# Nanobody mutations against a NIPSNAP family protein from Actinomycetospora

Target sequence: MITCVVRYTIDPTKIDAFERFANAWMELVDRHGGTHHGYYLPGEGASDEALALFSFPGLAEYEIYRRRFGEDPEFLAADRIRDESGCVLRHERTFMRPLLPPHGP

Starting nanobody, numbered sequentially: QVQLVESGGGSVQAGGSLRLSCAASGYDISNYFMAWFRQAPGKGDERVAVIFSGFDYTNYADSVKGRFTISQDNAKNTVYLQMNSLKPEDTALYYCASDPSYSSSYGYLNWGQGTQVTVSS

The two are predicted to dock like this:
Amino acid sequence: MITCVVRYTIDPTKIDAFERFANAWMELVDRHGGTHHGYYLPGEGASDEALALFSFPGLAEYEIYRRRFGEDPEFLAADRIRDESGCVLRHERTFMRPLLPPHGP
Amino acid sequence: QVQLVESGGGSVQAGGSLRLSCAASGYDISNYFMAWFRQAPGKGDERVAVIFSGFDYTNYADSVKGRFTISQDNAKNTVYLQMNSLKPEDTALYYCASDPSYSSSYGYLNWGQGTQVTVSS
């Protein structure tokens, strides 16, 4: 299993648009072979940093997901939310090996 | 500011070998997908190999599996393509590319200028 970690620099005045983008993207990851662990937004008094975590079985499955970005109408629609609002100023994607707590009782 | 520079191309006879190099500057390639593409005359681009060295991930086009090997030397910030058992159909401009982690784009954004490989029968 591999976890994609995306660190965003966002425009804090456009947090509502960023939330719409994030909600759309969480559904897309789930439908395209991934597991989304959530977006983590600035707290009270808003700063400009956010974090997203999602996982795939491996990088081969990540590549299949990634190829959909330029073709799939729903990915393109999510891109328009980000691009038209300007809510994301920068992002950085890294991959990490997850070390997760044991499931269940 | 990001540059990818290919070298090692040339002319060889069928059955020969070449080793291509792609030297990167302006960023550390250890956390990127790095790939070799080729463009033959009259054809579109083909990704022949991809590597993500931090996770021991490689993948190859079916047309080159078993003949080509992609590798990466992080200390030299360089990606290699070892090409064995070359065929005339491998004749193309070979270039490397990176999938940057700092861009909002979802494609390969940094491309080298390429190095020519010519395989004669």
């Amino acid at each position: 299993m591999i976890t994609c970690v995306v660190r965003y620099t966002i425009d804090p005045t456009k947090i509502d648009a960023f939330e719409r983008f994030a909600n759309a993207w969480m559904e897309l990851v789930d439908r395209h072979g991934g597991t989304h662990h959530g977006y983590y937004l600035p707290g009270e008094g808003a700063s400009d940093e956010a974090l997203a975590l999602f996982s795939f079985p491996g990088l081969a499955e990540y590549e299949i997901y990634r190829r959909r970005f330029g073709e799939d109408p729903e990915f393109l629609a999510a891109d328009r939310i980000r691009d038209e609002s300007g809510c994301v100023l920068r992002h950085e994607r890294t991959f990490m090996r997850p070390l997760l707590p044991p499931h269940g009782p | 500011q990001v540059q990818l520079v290919e070298s090692g191309g040339g002319s060889v006879q069928a059955g020969g070998s070449l080793r291509l190099s792609c030297a990167a500057s302006g960023y550390d390639i250890s956390n990127y997908f790095m790939a070799w593409f080729r463009q033959a005359p009259g054809k579109g681009d083909e990704r022949v190999a991809v590597i993500f060295s931090g996770f021991d991930y490689t993948n190859y086009a079916d047309s080159v599996k078993g003949r080509f090997t992609i590798s990466q030397d992080n200390a030299k910030n360089t990606v290699y393509l070892q090409m064995n058992s070359l065929k005339p159909e491998d004749t193309a401009l070979y270039y490397c590319a990176s999938d940057p982690s700092y861009s909002s784009s979802y494609g390969y954004l940094n491309w080298g200028q390429g190095t020519q490989v010519t395989v004669s029968s």

All structures and binding effects described here are predicted by a model rather than measured in a laboratory.

## Round 1: D to T at position 28, F to Y at position 55, D to E at position 99

The modelled interaction gets much weaker, so the starting nanobody remains the template, the best design so far. In it, D28 in CDR1 has no stable partner, F55 in CDR2 rests on target I2, L59, F95, M96 and R97, and D99 in CDR3 forms salt bridges with target R66 and R93. The variant cannot be placed reliably. An added hydroxyl may suit the largely hydrophobic patch poorly, or a longer acid may misalign the salt bridges.

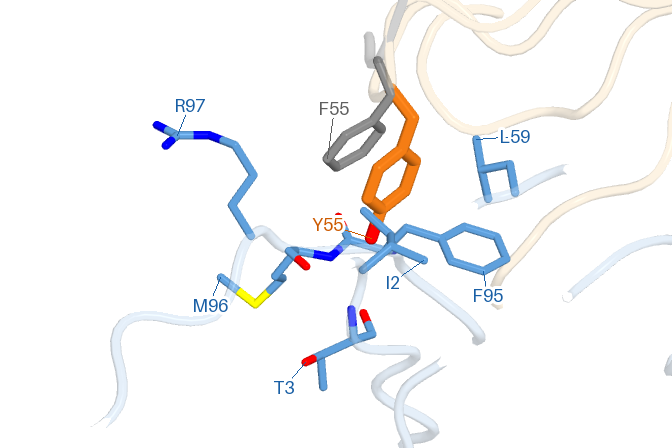
F to Y at position 55, overlaid on the template's pose near target I2, L59 and F95, with the old side chain gray, the new one orange and target residues blue. Only one of the repeated predictions is pictured each time, with dashes for its possible hydrogen bonds; some don't hold up in repeat predictions, and the text doesn't count them.

## Round 2: S to G at position 101, Y to R at position 102, S to D at position 103

These CDR3 mutations strengthen the modelled interaction and enter the template. G101 gives up serine's other contacts with target R93 but keeps the hydrogen bond between their backbones. R102 lies against target E92, which tyrosine only grazed, and D103 turns a marginal contact with target H91 into a backbone hydrogen bond. Binder F33 also reaches target R93. Glycine's flexibility and arginine's complementary charge may help the loop settle along this target strand.

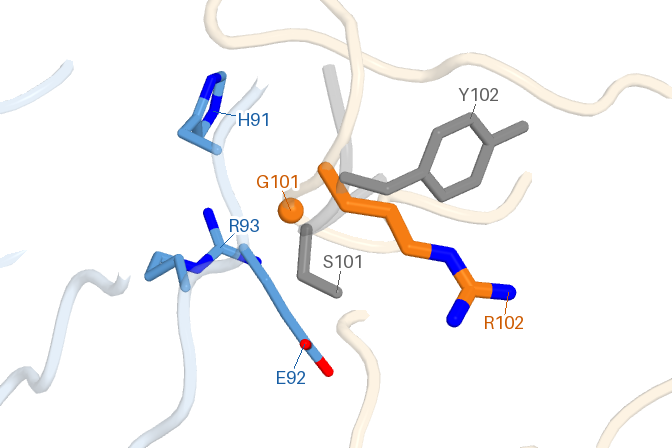
S to G at position 101 and Y to R at position 102, with target H91, E92 and R93.

## Round 3: V to T at position 50, P to F at position 100, D to R at position 103

The modelled interaction is far weaker, and the set is dropped. T50 in CDR2 gains a hydrogen bond to target E63, but F100 finds no lasting partner and R103 only skims target R82, D83 and H91. The nanobody shifts, losing the backbone bonds from positions 101 and 103 to the target strand, which probably outweighs the gain.

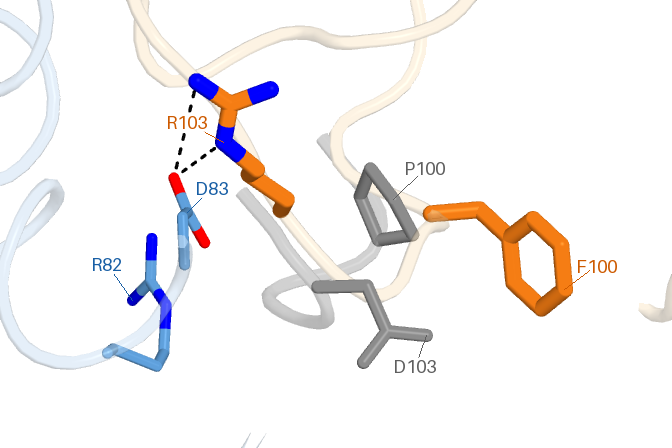
D to R at position 103 and P to F at position 100, with target R82 and D83 and the old binder overlaid on the new pose.

## Round 4: F to Y at position 33, F to K at position 55, D to E at position 103

This combination greatly weakens the modelled interaction, so the template stands. Its F33 in CDR1 sits against target L59, Y62, E63, R93 and F95, sharing L59 and F95 with binder F55. Adding a hydroxyl and a charge to this cluster is plausibly costly, though the variant has no dependable pose and E103 may also contribute.

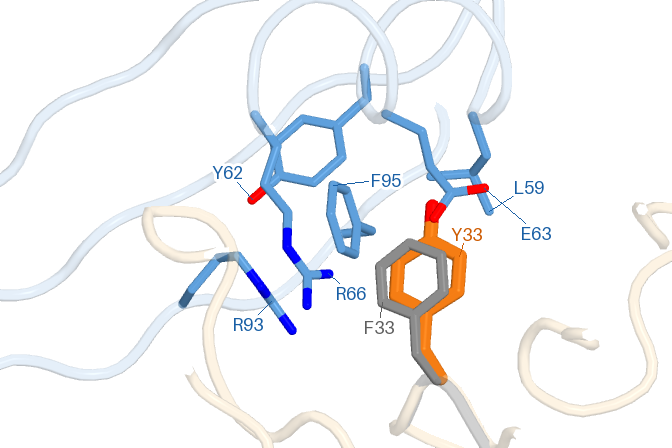
F to Y at position 33, overlaid on the template's pose beside target L59, Y62 and F95.

## Round 5: Y to L at position 57, G to Q at position 101, Y to G at position 108

The result is a much weaker modelled interaction, and nothing is kept. In the template, Y57 in CDR2 covers target L59, A60 and E63 and hydrogen-bonds to E63, while Y108 just brushes target R66. Leucine cannot make that bond, and glutamine may restrict the loop at 101, but the variant's placement is too uncertain to tell.

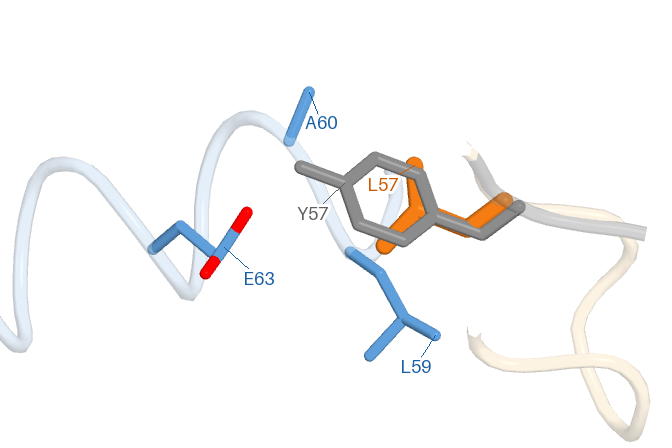
Y to L at position 57, overlaid on the template's pose with target L59, A60 and E63.

## Round 6: Y to D at position 106

The modelled interaction stays about the same, and the template retains Y106. This CDR3 position trades ring packing against target F69 for a backbone hydrogen bond to target R66, while bringing a negative charge near target D79. The gain and the costs may roughly cancel.

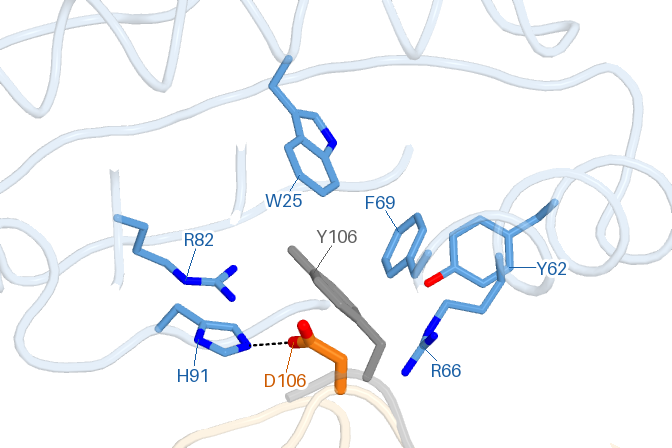
Y to D at position 106, with target R66, F69 and H91.

## Round 7: P to S at position 100, S to Y at position 105, L to D at position 109

With these CDR3 mutations the modelled interaction gets stronger, and all are carried forward. Y105 lays its ring against target R82 and H91, where serine had no regular contact. S100 still only grazes target R93, and position 109 stays off the interface. Binder D103 adds contacts with target R90 and H91, and binder Y106 hydrogen-bonds to target D79. The larger ring is a plausible contributor, although it is not tested alone.

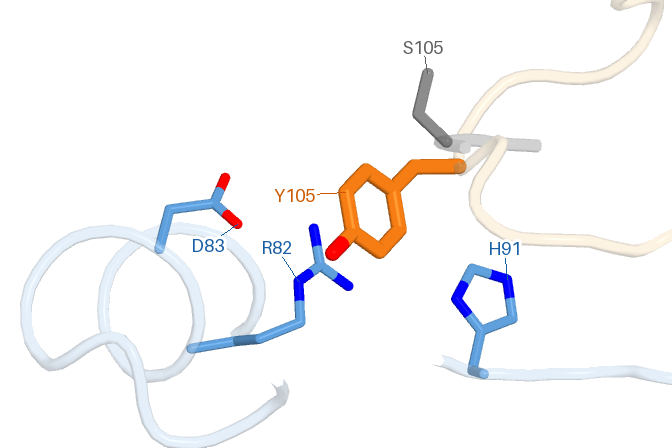
S to Y at position 105, with target R82, D83 and H91.

## Round 8: S to P at position 104

Proline makes the modelled interaction stronger and joins the template. Serine's backbone hydrogen bond to target H91 disappears, leaving P104 in faint contact with target R82 and H91. Binder D103 leaves target R90 and rearranges its bonding to H91, while binder Y105 gains packing and a hydrogen bond with target D83. Since proline itself touches so little, it probably helps by holding CDR3 in a favorable shape.

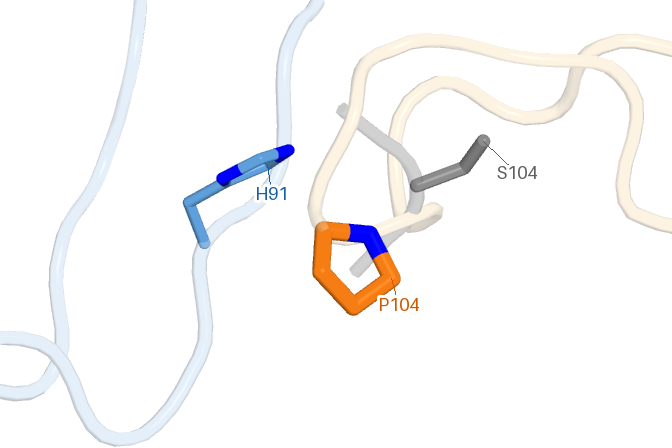
S to P at position 104, beside target H91.

## Round 9: F to N at position 52, G to S at position 101, D to S at position 103

The modelled interaction weakens sharply, and the variant is discarded. Template F52 in CDR2 leans on target L59 and F95, a hydrophobic surface that small, polar asparagine should cover poorly. The serines could also disturb the backbone bonds to target R93 and H91, but no trustworthy pose emerges to show this.

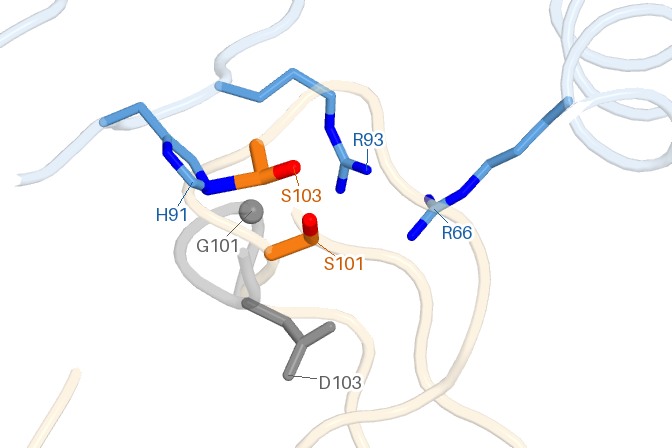
G to S at position 101 and D to S at position 103, with target R66, H91 and R93.

## Round 10: G to S at position 101, R to Y at position 102, P to S at position 104

Restoring these starting residues leaves the modelled interaction much weaker, so the template is unchanged. S101 keeps the backbone bond to target R93, and S104 gains one to target R66. However, Y102 touches target E92 without the salt bridge that R102 now makes in the template, and binder D103 loses its bond to target H91. Lost charge pairing and a looser loop may both matter.

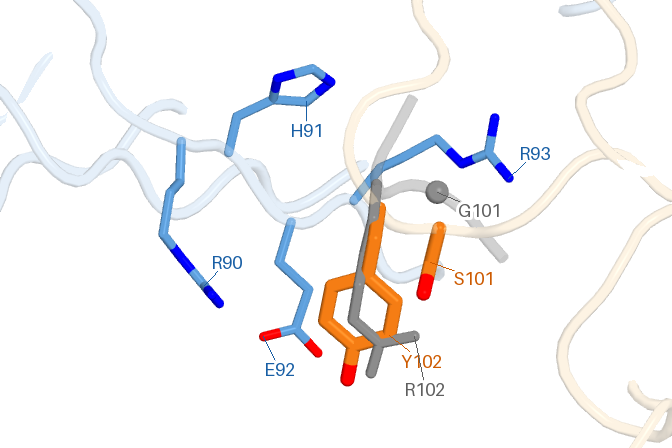
G to S at position 101 and R to Y at position 102, with target H91, E92 and R93.

## Round 11: G to S at position 101, P to S at position 104, Y to S at position 105

The serines make the modelled interaction far weaker and are not kept. The backbone bond to target R93 survives, but S104 and S105 make only glancing contacts. Tyrosine's hold on target D83 is gone, and binder Y106 leaves target H91. The decline comes with R102 still present, suggesting that loop shape or the ring at 105 also counts.

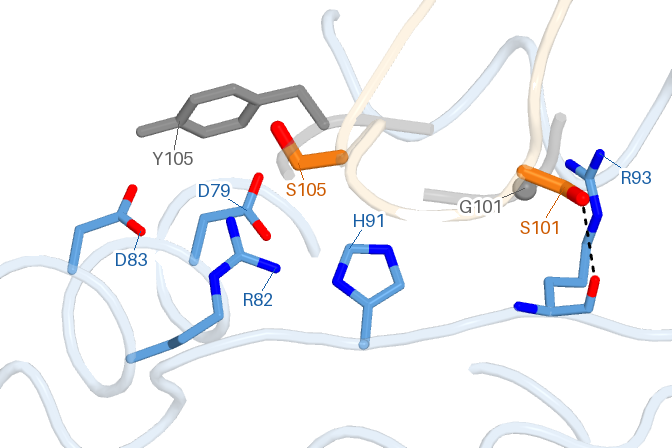
G to S at position 101 and Y to S at position 105, with target D83, H91 and R93.

## Round 12: D to S at position 99

This mutation alone greatly weakens the modelled interaction, so D99 stays. Neutral serine cannot replace the salt bridges to target R66 and R93, and the nanobody no longer docks convincingly. Charge appears important here, and the glutamate in round 1 hints that length may be too, although other mutations accompany it.

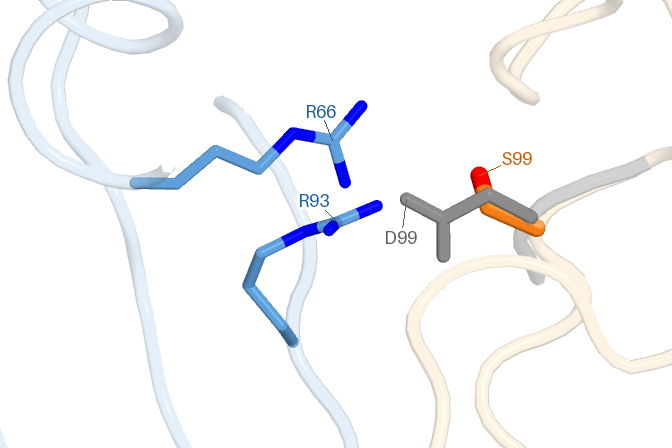
D to S at position 99, overlaid on the template's pose with target R66 and R93.

## Round 13: Y to G at position 57, N to Q at position 59, R to K at position 102

The modelled interaction becomes much weaker, and the template holds. Binder N59 only borders target E63 and R67, and lysine preserves the positive charge facing target E92. Removing the Y57 ring from target L59, A60 and E63 therefore seems the likeliest cause, with no reliable pose to confirm it.

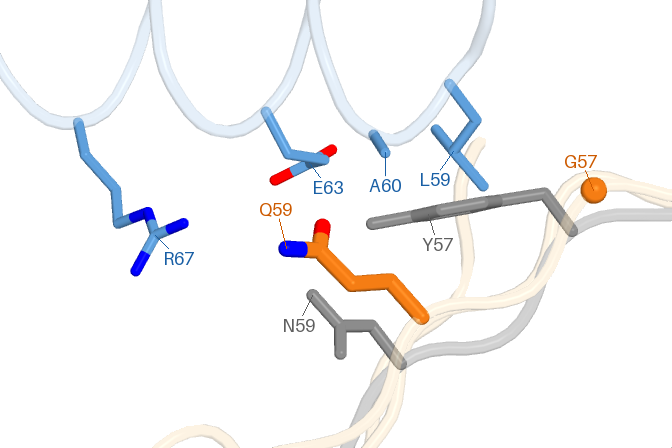
Y to G at position 57 and N to Q at position 59, with target L59, A60, E63 and R67.

## Round 14: G to E at position 101, R to K at position 102, P to W at position 104

A far weaker modelled interaction rules out this set. E101 makes a backbone bond to target H91 instead of R93, K102 loses the salt bridge to target E92, and bulky W104 scarcely reaches target H91. Binder D103 and Y105 lose their hydrogen bonds too, suggesting that the loop no longer lines up with the target.

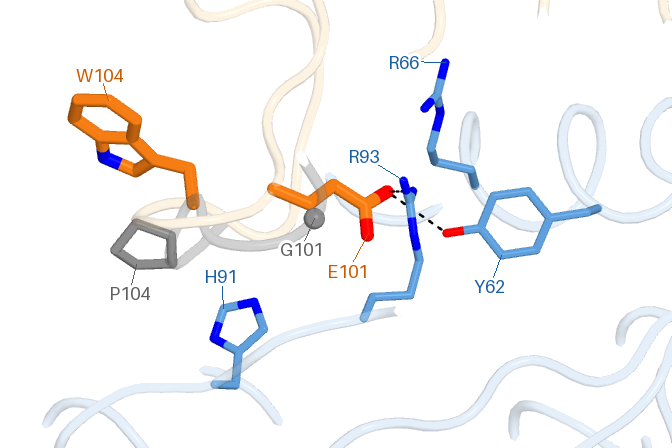
P to W at position 104 and G to E at position 101, with target R66, H91 and R93.

## Round 15: F to Y at position 33, G to S at position 101, R to Y at position 102

Here the modelled interaction gets much weaker, and no mutation is adopted. The variant's position on the target is unresolved. Y102 cannot form a salt bridge with target E92, and a hydroxyl on binder F33 may fit poorly among target L59, Y62, E63, R66, R93 and F95.

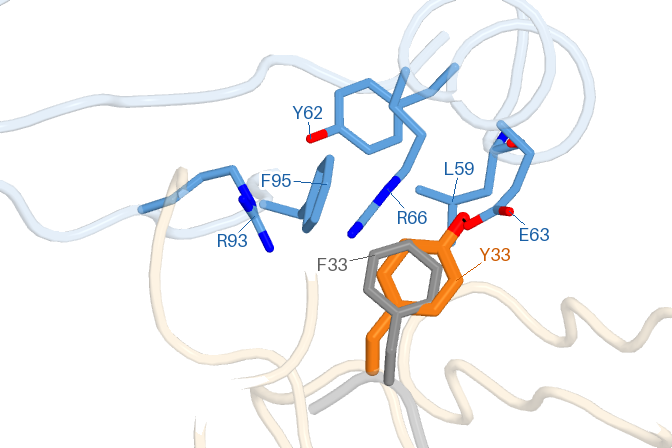
F to Y at position 33, with target L59, Y62, R93 and F95.

## Round 16: G to F at position 101, Y to L at position 106, Y to F at position 108

These mutations weaken the modelled interaction severely and are dropped. In the template, G101 pairs with the backbone of target R93, Y106 contacts target R66, F69 and H91, and Y108 is peripheral. No credible pose is found. Because position 106 tolerates aspartate on an earlier template, bulk at 101 is the more likely problem.

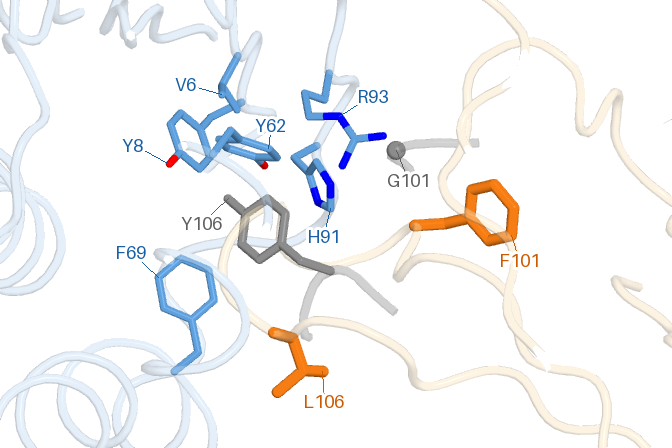
Y to L at position 106 and G to F at position 101, with target F69, H91 and R93.

## Round 17: G to S at position 54

The modelled interaction is essentially unchanged, and the template keeps glycine. Neither residue makes a consistent target contact from this CDR2 position, which may explain why a small side chain is tolerated.

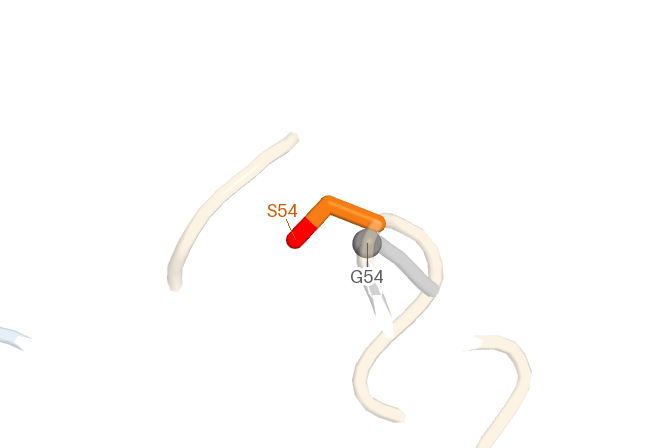
G to S at position 54, with no target residue close enough to draw.

## The resulting design and what the predictions favor

The best design is the template from round 8, which combines the mutations of rounds 2, 7 and 8. Its modelled interaction is much stronger than the starting nanobody's, and its interface is predicted with moderate confidence.

Final sequence: QVQLVESGGGSVQAGGSLRLSCAASGYDISNYFMAWFRQAPGKGDERVAVIFSGFDYTNYADSVKGRFTISQDNAKNTVYLQMNSLKPEDTALYYCASDSGRDPYYGYDNWGQGTQVTVSS

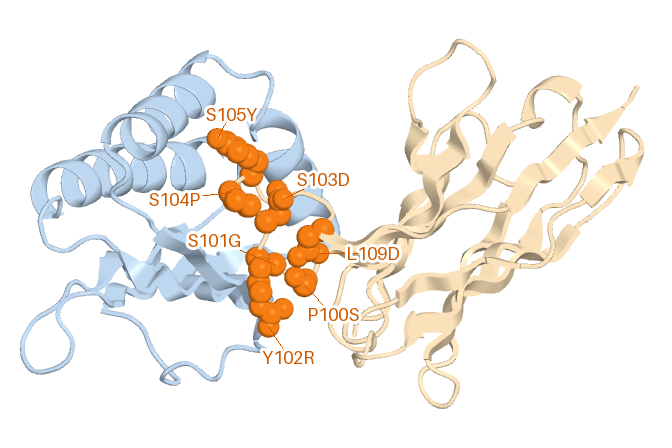
The whole final complex, with the target pale blue, the binder pale orange and side chains that differ from the start as orange spheres.

The predictions favor aromatic binder residues F33, F52, F55 and Y57 over the patch around target L59 and F95, with binder Y57 and framework R47 supplying polar partners for target E63. They also favor complementary charges: binder D99 against target R66 and R93, and binder R102 against target E92.

Along the target strand from H91 to R93, the preferred CDR3 has G101 and D103 making backbone hydrogen bonds, followed by a rigid P104 and a Y105 that reaches target D83. Of these preferences, only D99 and P104 rest on single mutations.

The predictions argue against neutralizing position 99 and, less directly, against shrinking the aromatic cluster, making it more polar or adding a side chain at 101. Binder positions 54 and 106 appear more forgiving, at least of serine and aspartate respectively.